Fitting a helical minibinder to a RelE/ParE family toxin

The starting design is a 91-residue helical minibinder, set against a type II toxin-antitoxin system RelE/ParE family toxin from Pasteurellaceae.

Target: MKNWSTNFIPKPVELSLRAQNNINAILDSVYQYTSFVSTPQKLMQEFTVAFERIGLLPKGGRLQDDGTRMTFCRHYRIIYKEFDDKIVIVTVVHSKRRYPQPE

Starting binder: SRKERLKRLLRILIPIAILIVAFLKARKNGDSSADAKLKKVKKAAKKASKTGSDLEKQMIATLQIQAEEGEDAEFFKEFIEDAKSLLKALE

A model of the two together, with the target as the first chain:
Amino acid sequence: MKNWSTNFIPKPVELSLRAQNNINAILDSVYQYTSFVSTPQKLMQEFTVAFERIGLLPKGGRLQDDGTRMTFCRHYRIIYKEFDDKIVIVTVVHSKRRYPQPE
Amino acid sequence: SRKERLKRLLRILIPIAILIVAFLKARKNGDSSADAKLKKVKKAAKKASKTGSDLEKQMIATLQIQAEEGEDAEFFKEFIEDAKSLLKALE
């Protein structure tokens, strides 16, 4: 018996507390800057689509030295880690923020 | 279904990633054809995005950002291999 939906089930995607705080701060900043409720609503919708995409293709992001992966939504970097039974979104940051280079 | 959405996504992404590999190789070698190859990447991405779902549009844009952010051809070659293998397993 072949049941491809049973053999391929995308992993659930969870937001860490840090990622939740990152997203809330981003949405608040966008609302205060633009004063339009529709702007942060559209951005949150795009984050939601990005998390679905990560669940479908966990290996679509760049593997980083620390074992996390990185992908993008607009100008935001999404850092996530794949576990056996789930994917956790660790951090969401603006892509203009520069990470320290290893030395 | 989720299976059919994934198959469609992979069929869209594989050709674009192949074009990106050709571009990255030409750029690394200093080949004068690199600009023309980048135009092919952008044209294919634009065409696929016009008829794509929100998820497809995002992944197409992400591949282009990853190419711009300095991912080398090896990342895209591994992506293509994994995507083809997964597509075959879903069929």
């Amino acid at each position: 018996m072949k049941n491809w939906s049973t053999n391929f089930i995308p992993k659930p995607v969870e937001l860490s507390l840090r990622a939740q705080n990152n997203i809330n701060a981003i949405l608040d900043s966008v609302y205060q800057y633009t004063s339009f409720v529709s702007t942060p609503q559209k951005l949150m919708q795009e984050f939601t689509v990005a998390f679905e995409r990560i669940g479908l293709l966990p290996k679509g992001g760049r593997l980083q030295d620390d074992g996390t992966r990185m992908t993008f939504c607009r100008h935001y970097r999404i850092i996530y880690k794949e576990f056996d039974d789930k994917i956790v979104i660790v951090t969401v940051v603006h892509s203009k923020r520069r990470y320290p280079q290893p030395e | 279904s989720r299976k059919e959405r994934l198959k469609r996504l992979l069929r869209i992404l594989i050709p674009i990633a192949i074009l990106i590999v050709a571009f990255l190789k030409a750029r690394k070698n200093g080949d004068s054809s690199a600009d023309a190859k980048l135009k092919k990447v952008k044209k294919a991405a634009k065409k696929a995005s016009k008829t794509g779902s929100d998820l497809e549009k995002q992944m197409i844009a992400t591949l282009q950002i990853q190419a711009e952010e300095g991912e080398d051809a090896e990342f895209f070659k591994e992506f293509i291999e994994d995507a083809k293998s997964l597509l075959k397993a879903l069929e």

The binder's third helix runs from a target helix bearing V49, R53 and L56 to a strand bearing F72. Its fourth helix covers the target loop around G60, and its first reaches the target's F8, P10, E52 and L57. All structures and binding outcomes here are computed, not measured. Each candidate is compared with the template, the best design so far, which changes only when a candidate beats it.

If only substitutions that improve binding are worth making, does L90->K qualify? Prediction: It doesn't; binding goes down. Binder L90, at the end of helix 4, rests against target F8. With lysine, the complex cannot be modelled reliably. A charged tip is probably a poor replacement for leucine beside that aromatic ring.

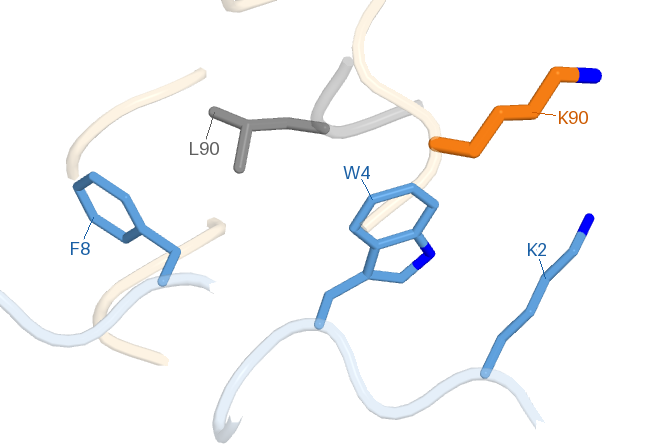
L90->K laid onto the template's pose near target W4 and F8, with the old side chain gray, the new one orange and the target's residues blue. Dashes in these pictures mark polar contacts in a single prediction; the text counts only contacts that most of the models share.

Could T62->F weaken the interaction with the target? Prediction: Yes, it likely weakens it a great deal. Binder T62, in the middle of helix 3, only grazes target R53, T71 and F72. Phenylalanine leaves the binder's placement uncertain, which suggests that the space is too tight for a ring.

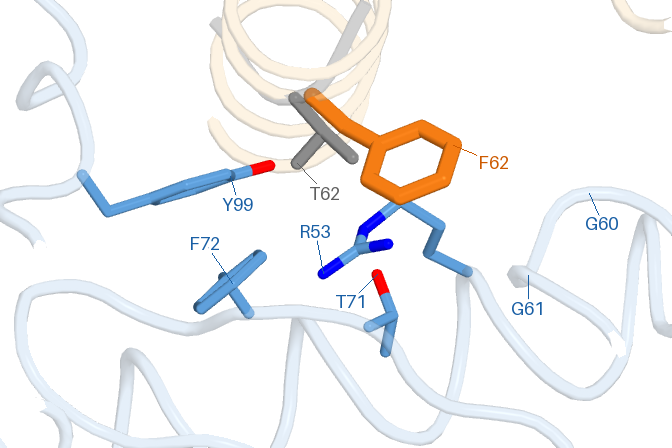
T62->F beside target R53, T71 and F72.

Would R5->W make the binder better? Prediction: Probably not; it looks worse. On helix 1, binder R5 forms a salt bridge with target E52. Tryptophan gives this up to lean on target L56, and helix 3 picks up contacts with target V49 and R53. The added packing apparently does not repay the lost charge pair.

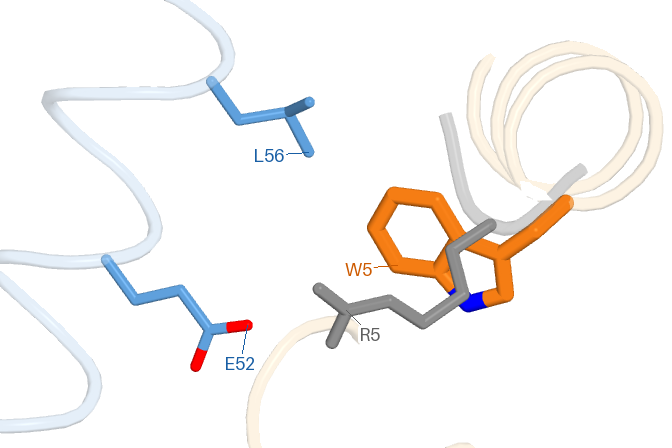
R5->W with target E52 and L56.

Does the Q66->L variant enhance binding to the target? Prediction: Yes, it enhances binding. Both side chains lie against target F72 from helix 3, but leucine offers the ring a wholly nonpolar surface, which probably suits it better than an amide. Binder Q58 also settles against target R53. This candidate becomes the template.

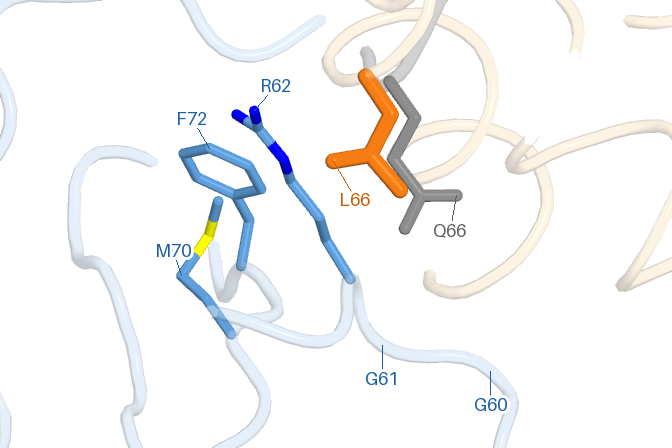
Q66->L near target R62, M70 and F72.

Suppose F79->Y were present. Would this become a poorer binder? Prediction: Yes, a much poorer one. Binder F79, on helix 4, sits against target L57 and G60. Tyrosine adds only a hydroxyl, yet no dependable binding mode emerges. That polar group may be hard to accommodate so close to the target's loop.

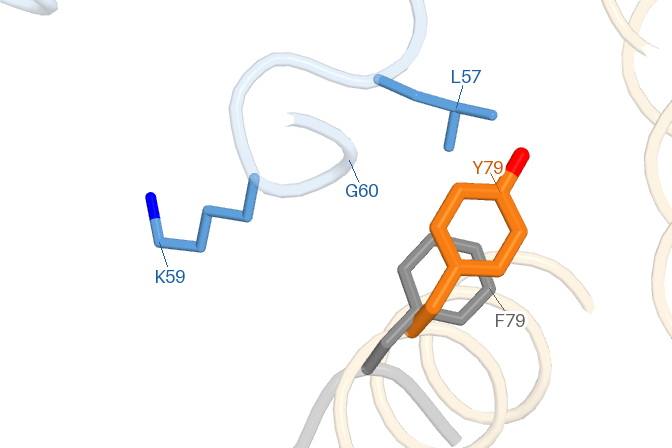
F79->Y beside target L57, K59 and G60.

On a budget that covers only gains in binding, does L9->V make the cut? Prediction: It doesn't; binding drops sharply. In the template, binder L9 reaches from helix 1 to target L57. The shorter valine has no lasting contact, and the binder moves, losing touches from R2 to target P10 and from M59 to target G60. Leucine's reach seems to help seat the binder.

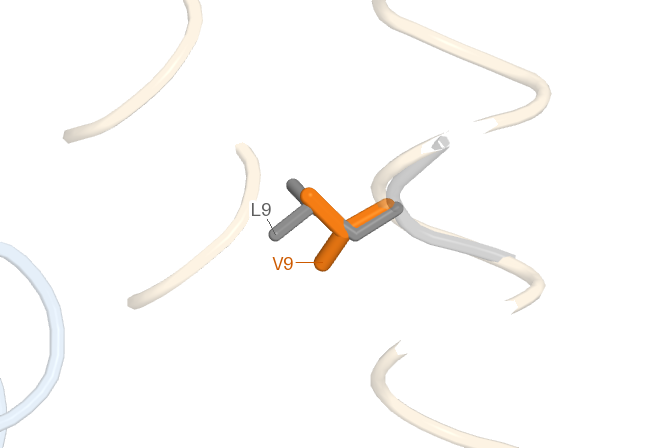
L9->V, with the old binder laid onto the new pose and no target residue close enough to draw.

Could Q58->M loosen the hold on the target? Prediction: Yes, it likely weakens it severely. From helix 3, binder Q58 hydrogen-bonds to the backbone of target E46 and A50 and to R53, while nestling against V49. Methionine is similar in size but cannot replace those bonds, a likely reason why the model finds no convincing placement.

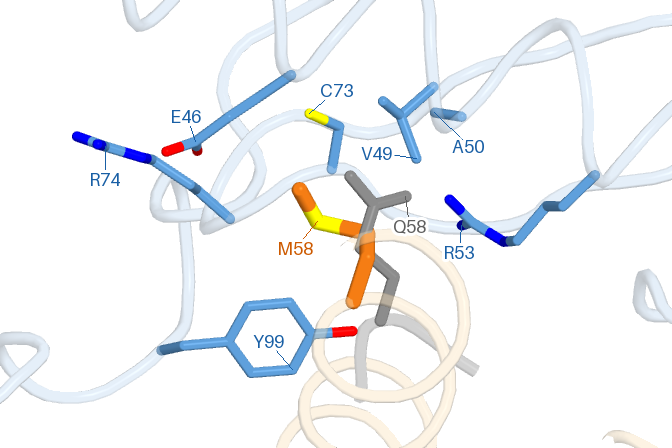
Q58->M among target E46, V49, A50 and R53.

Would L55->N, I65->F and E69->Q together make the binder better? Prediction: Probably not; it looks far worse. All lie on helix 3, where L55 meets target E52, R53 and L56, I65 meets target F72, and E69 pairs with target R77. The candidate adds polarity, adds bulk and removes a charge at once, and its binding mode is unresolved. No single substitution can be blamed.

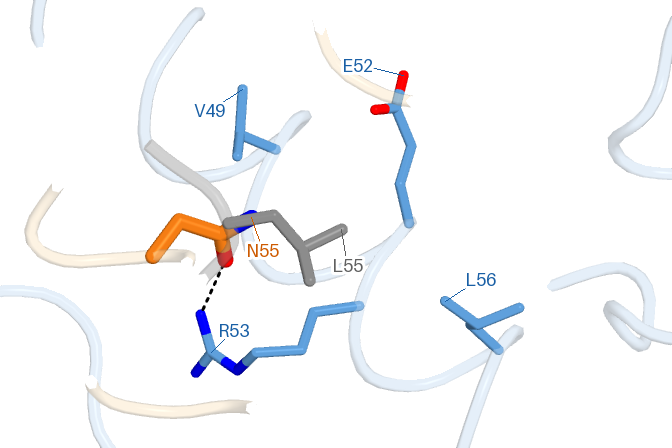
L55->N, one of this candidate's substitutions, near target E52, R53 and L56.

Does the L55->A variant enhance binding? Prediction: No, it reduces binding. Alanine still touches target R53 but loses leucine's contacts with target E52 and L56. Binder D54 gains a contact with target V49, yet this stretch of target helix appears to need a larger nonpolar side chain.

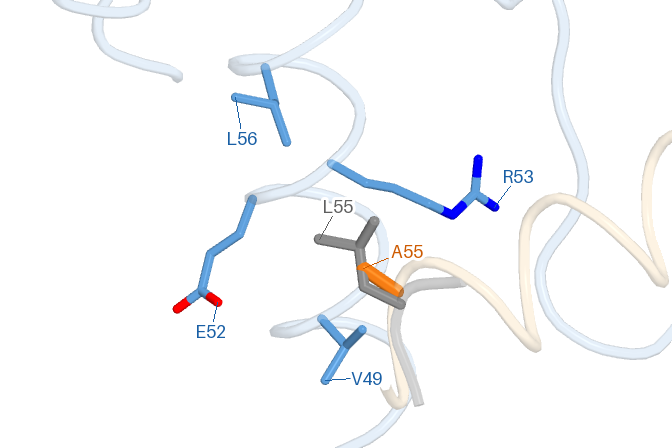
L55->A beside target V49, E52, R53 and L56.

Suppose L6->R, A61->D and E69->D were present. Would binding be poorer? Prediction: Yes, far poorer. On the binder, L6 touches target L56, A61 has no regular partner, and E69 bridges to target R77. Charging two nonpolar positions while shortening that acid leaves no trustworthy model of the complex, so the individual effects remain unknown.

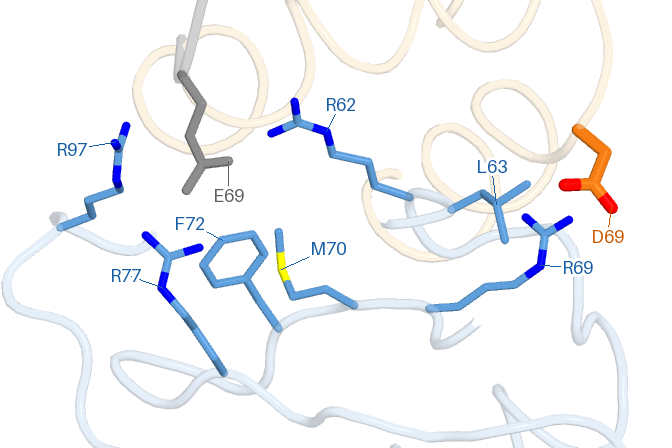
E69->D from this candidate, laid onto the template's pose near target R62, F72 and R77.

With room only for variants that bind better, does E69->D alone qualify? Prediction: It doesn't; binding goes down. Aspartate keeps the charge but is one carbon shorter. It loses the salt bridge to target R77 and merely brushes target R62 and Y99, while binder L6 leaves target L56. In this template, the shorter acid seems unable to reach its partner.

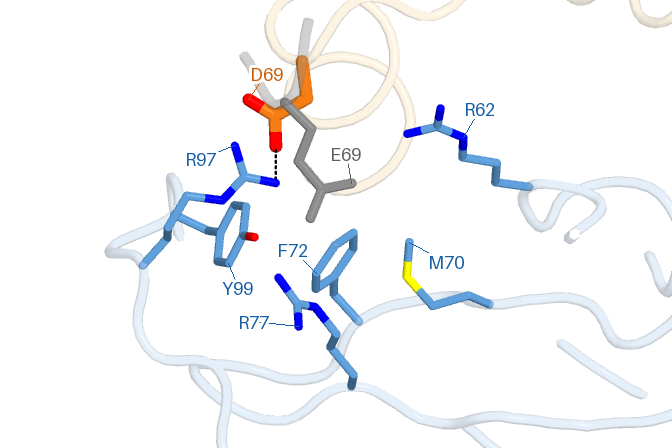
E69->D near target R62, R77 and Y99.

Could L13->D, L66->Q and L86->V weaken the interaction? Prediction: Yes, probably by a wide margin. Binder L13 and L86 lightly touch target L57, and their replacements keep no regular contact. The restored Q66 still meets target F72 and bonds to the backbone of target G60, but the binder shifts and its L55 loses target E52 and L56. Disturbed packing within the binder may contribute, though the substitutions cannot be separated.

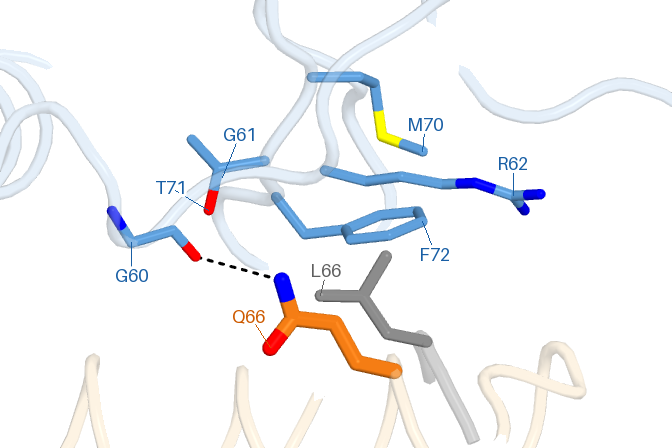
L66->Q, one of this candidate's substitutions, beside target G60 and F72.

Would T62->S make the binder better? Prediction: Probably, yes. In the current template, binder T62 hydrogen-bonds to the backbone of target F72. Serine instead sits snugly against that residue, and binder L66 gains target M70. Dropping a methyl may let helix 3 settle more comfortably, consistent with the poor showing of bulky phenylalanine here. This candidate is the new template.

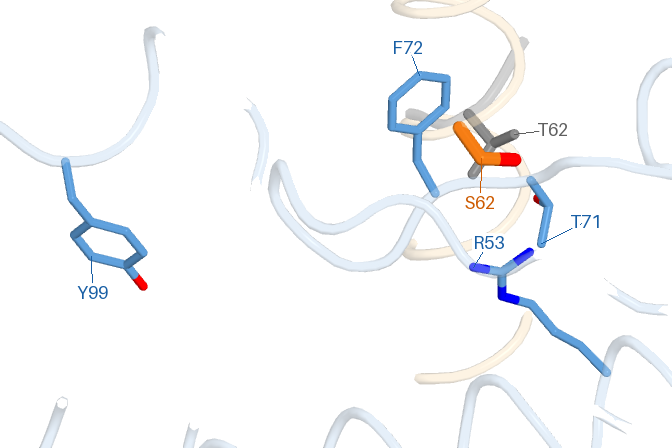
T62->S near target R53, T71 and F72.

Does the F75->D variant strengthen binding? Prediction: No, it reduces binding greatly. Binder F75, on helix 4, lies across target G60, G61 and R62, whereas aspartate hardly reaches R62. New polar links, from binder S62 to target T71 and binder E69 to target R62, do not compensate. Glycines leave the backbone exposed, and a flat ring probably covers it better than a small acid.

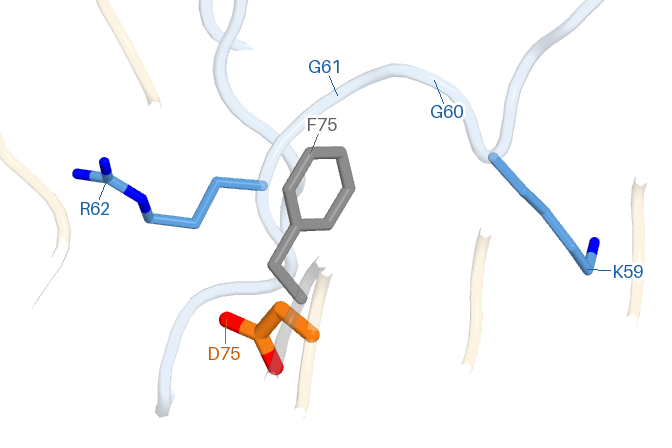
F75->D beside target G60, G61 and R62.

Suppose I65->Q, E69->D and F75->H were present. Would this become a poorer binder? Prediction: No, a better one. Binder Q65 keeps isoleucine's contact with target F72 and adds a hydrogen bond to the backbone of target R74. Binder D69 now pairs with both target R62 and R77 and touches F72. Binder H75 keeps a ring over target G61 and R62 while bonding to the backbone of G60. Since E69->D scored poorly alone on an earlier template, its value seems to depend on its neighbours. The credit belongs to the set, which is carried into the template.

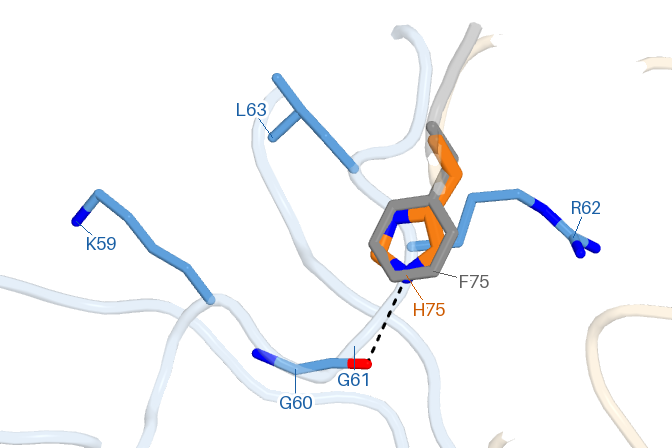
F75->H, one of this candidate's substitutions, beside target G60, G61 and R62.

If only improvements earn a place, do L6->F, M59->E and F79->Y together qualify? Prediction: They don't; binding goes down. Binder F6 extends beyond target L56 to F8 and L57, and binder E59 trades methionine's packing against target R53 and G60 for a salt bridge to R53 and a touch on L57. However, binder Y79 retains only target G60, losing L57 and K59, and binder L66 lets go of target R62 and M70. The losses apparently outweigh the gains.

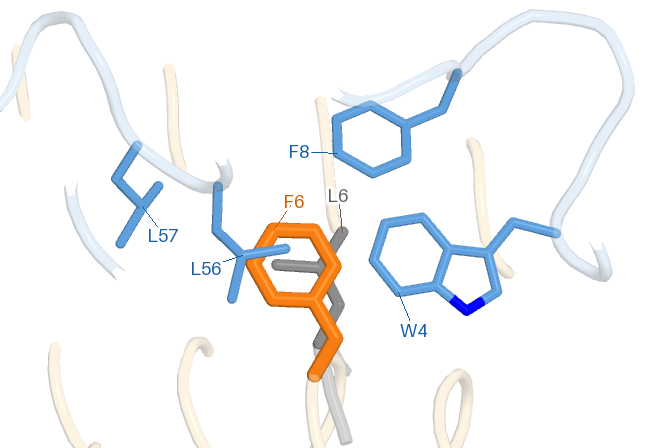
L6->F, one of this candidate's substitutions, near target F8, L56 and L57.

Could F79->Y alone weaken the interaction in this template? Prediction: Yes, it likely weakens it greatly. Tyrosine keeps target L57 and G60 but loses K59. Helix 3 also loses contacts with target R53, G60 and R62 while gaining others, so the hydroxyl may unsettle the surrounding fit. The contacts do not fully explain so large a drop. The previous candidate's milder decline hints that L6->F and M59->E together offset some of it.

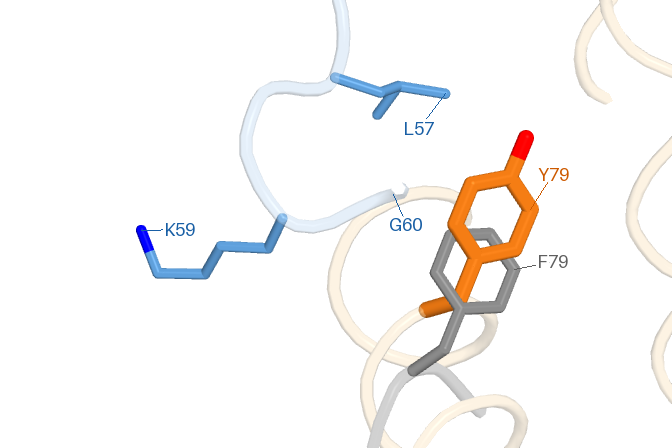
F79->Y in the updated template, beside target L57, K59 and G60.

Would F79->I make the binder better? Prediction: Probably not; it looks worse. Isoleucine keeps only target K59, losing L57 and G60. The binder slides, taking its L10 off target L57 and its L55 off target L56. Being nonpolar is apparently not enough here, and phenylalanine's flat shape probably matters too.

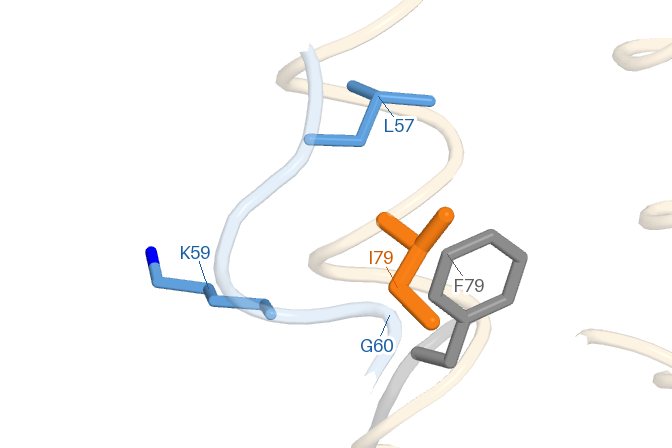
F79->I beside target L57, K59 and G60.

The best design overall carries T62->S, I65->Q, Q66->L, E69->D and F75->H. It is predicted to bind far better than the start, with a confidently modelled interface.

Final binder: SRKERLKRLLRILIPIAILIVAFLKARKNGDSSADAKLKKVKKAAKKASKTGSDLEKQMIASLQQLAEDGEDAEHFKEFIEDAKSLLKALE

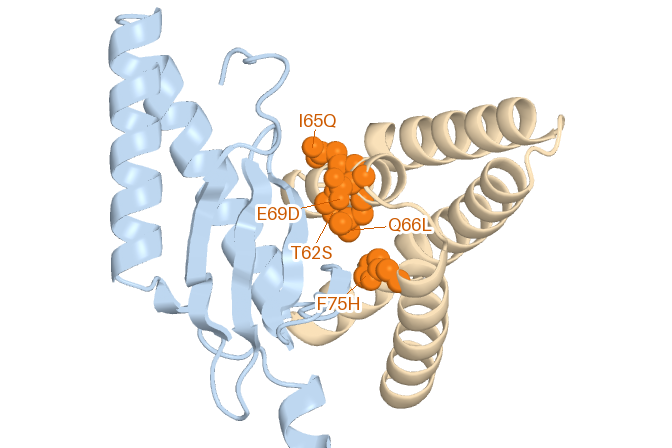
The final complex, with the target pale blue, the binder pale orange and the side chains that differ from the start as orange spheres.

The predictions favor a binder whose third helix carries most of the interface. Against the target's helix, they favor leucine at binder position 55 and a hydrogen-bonding glutamine at 58. Around target F72, they favor a small serine at 62, which bonds to target R53 in the final model, and a nonpolar leucine at 66. Glutamine at 65, aspartate at 69 and histidine at 75 are favored as a set, engaging the target's backbone and its R62 and R77.

Over the target's glycine loop, the models prefer rings at binder positions 75 and 79, specifically phenylalanine at 79. They also favor keeping the binder's R5, L9 and L90. The changes to avoid are bulk at 62, shorter side chains at 9 and 55, loss of the amide at 58, a hydroxyl at 79, aspartate at 75, lysine at 90, and shortening the acid at 69 on its own.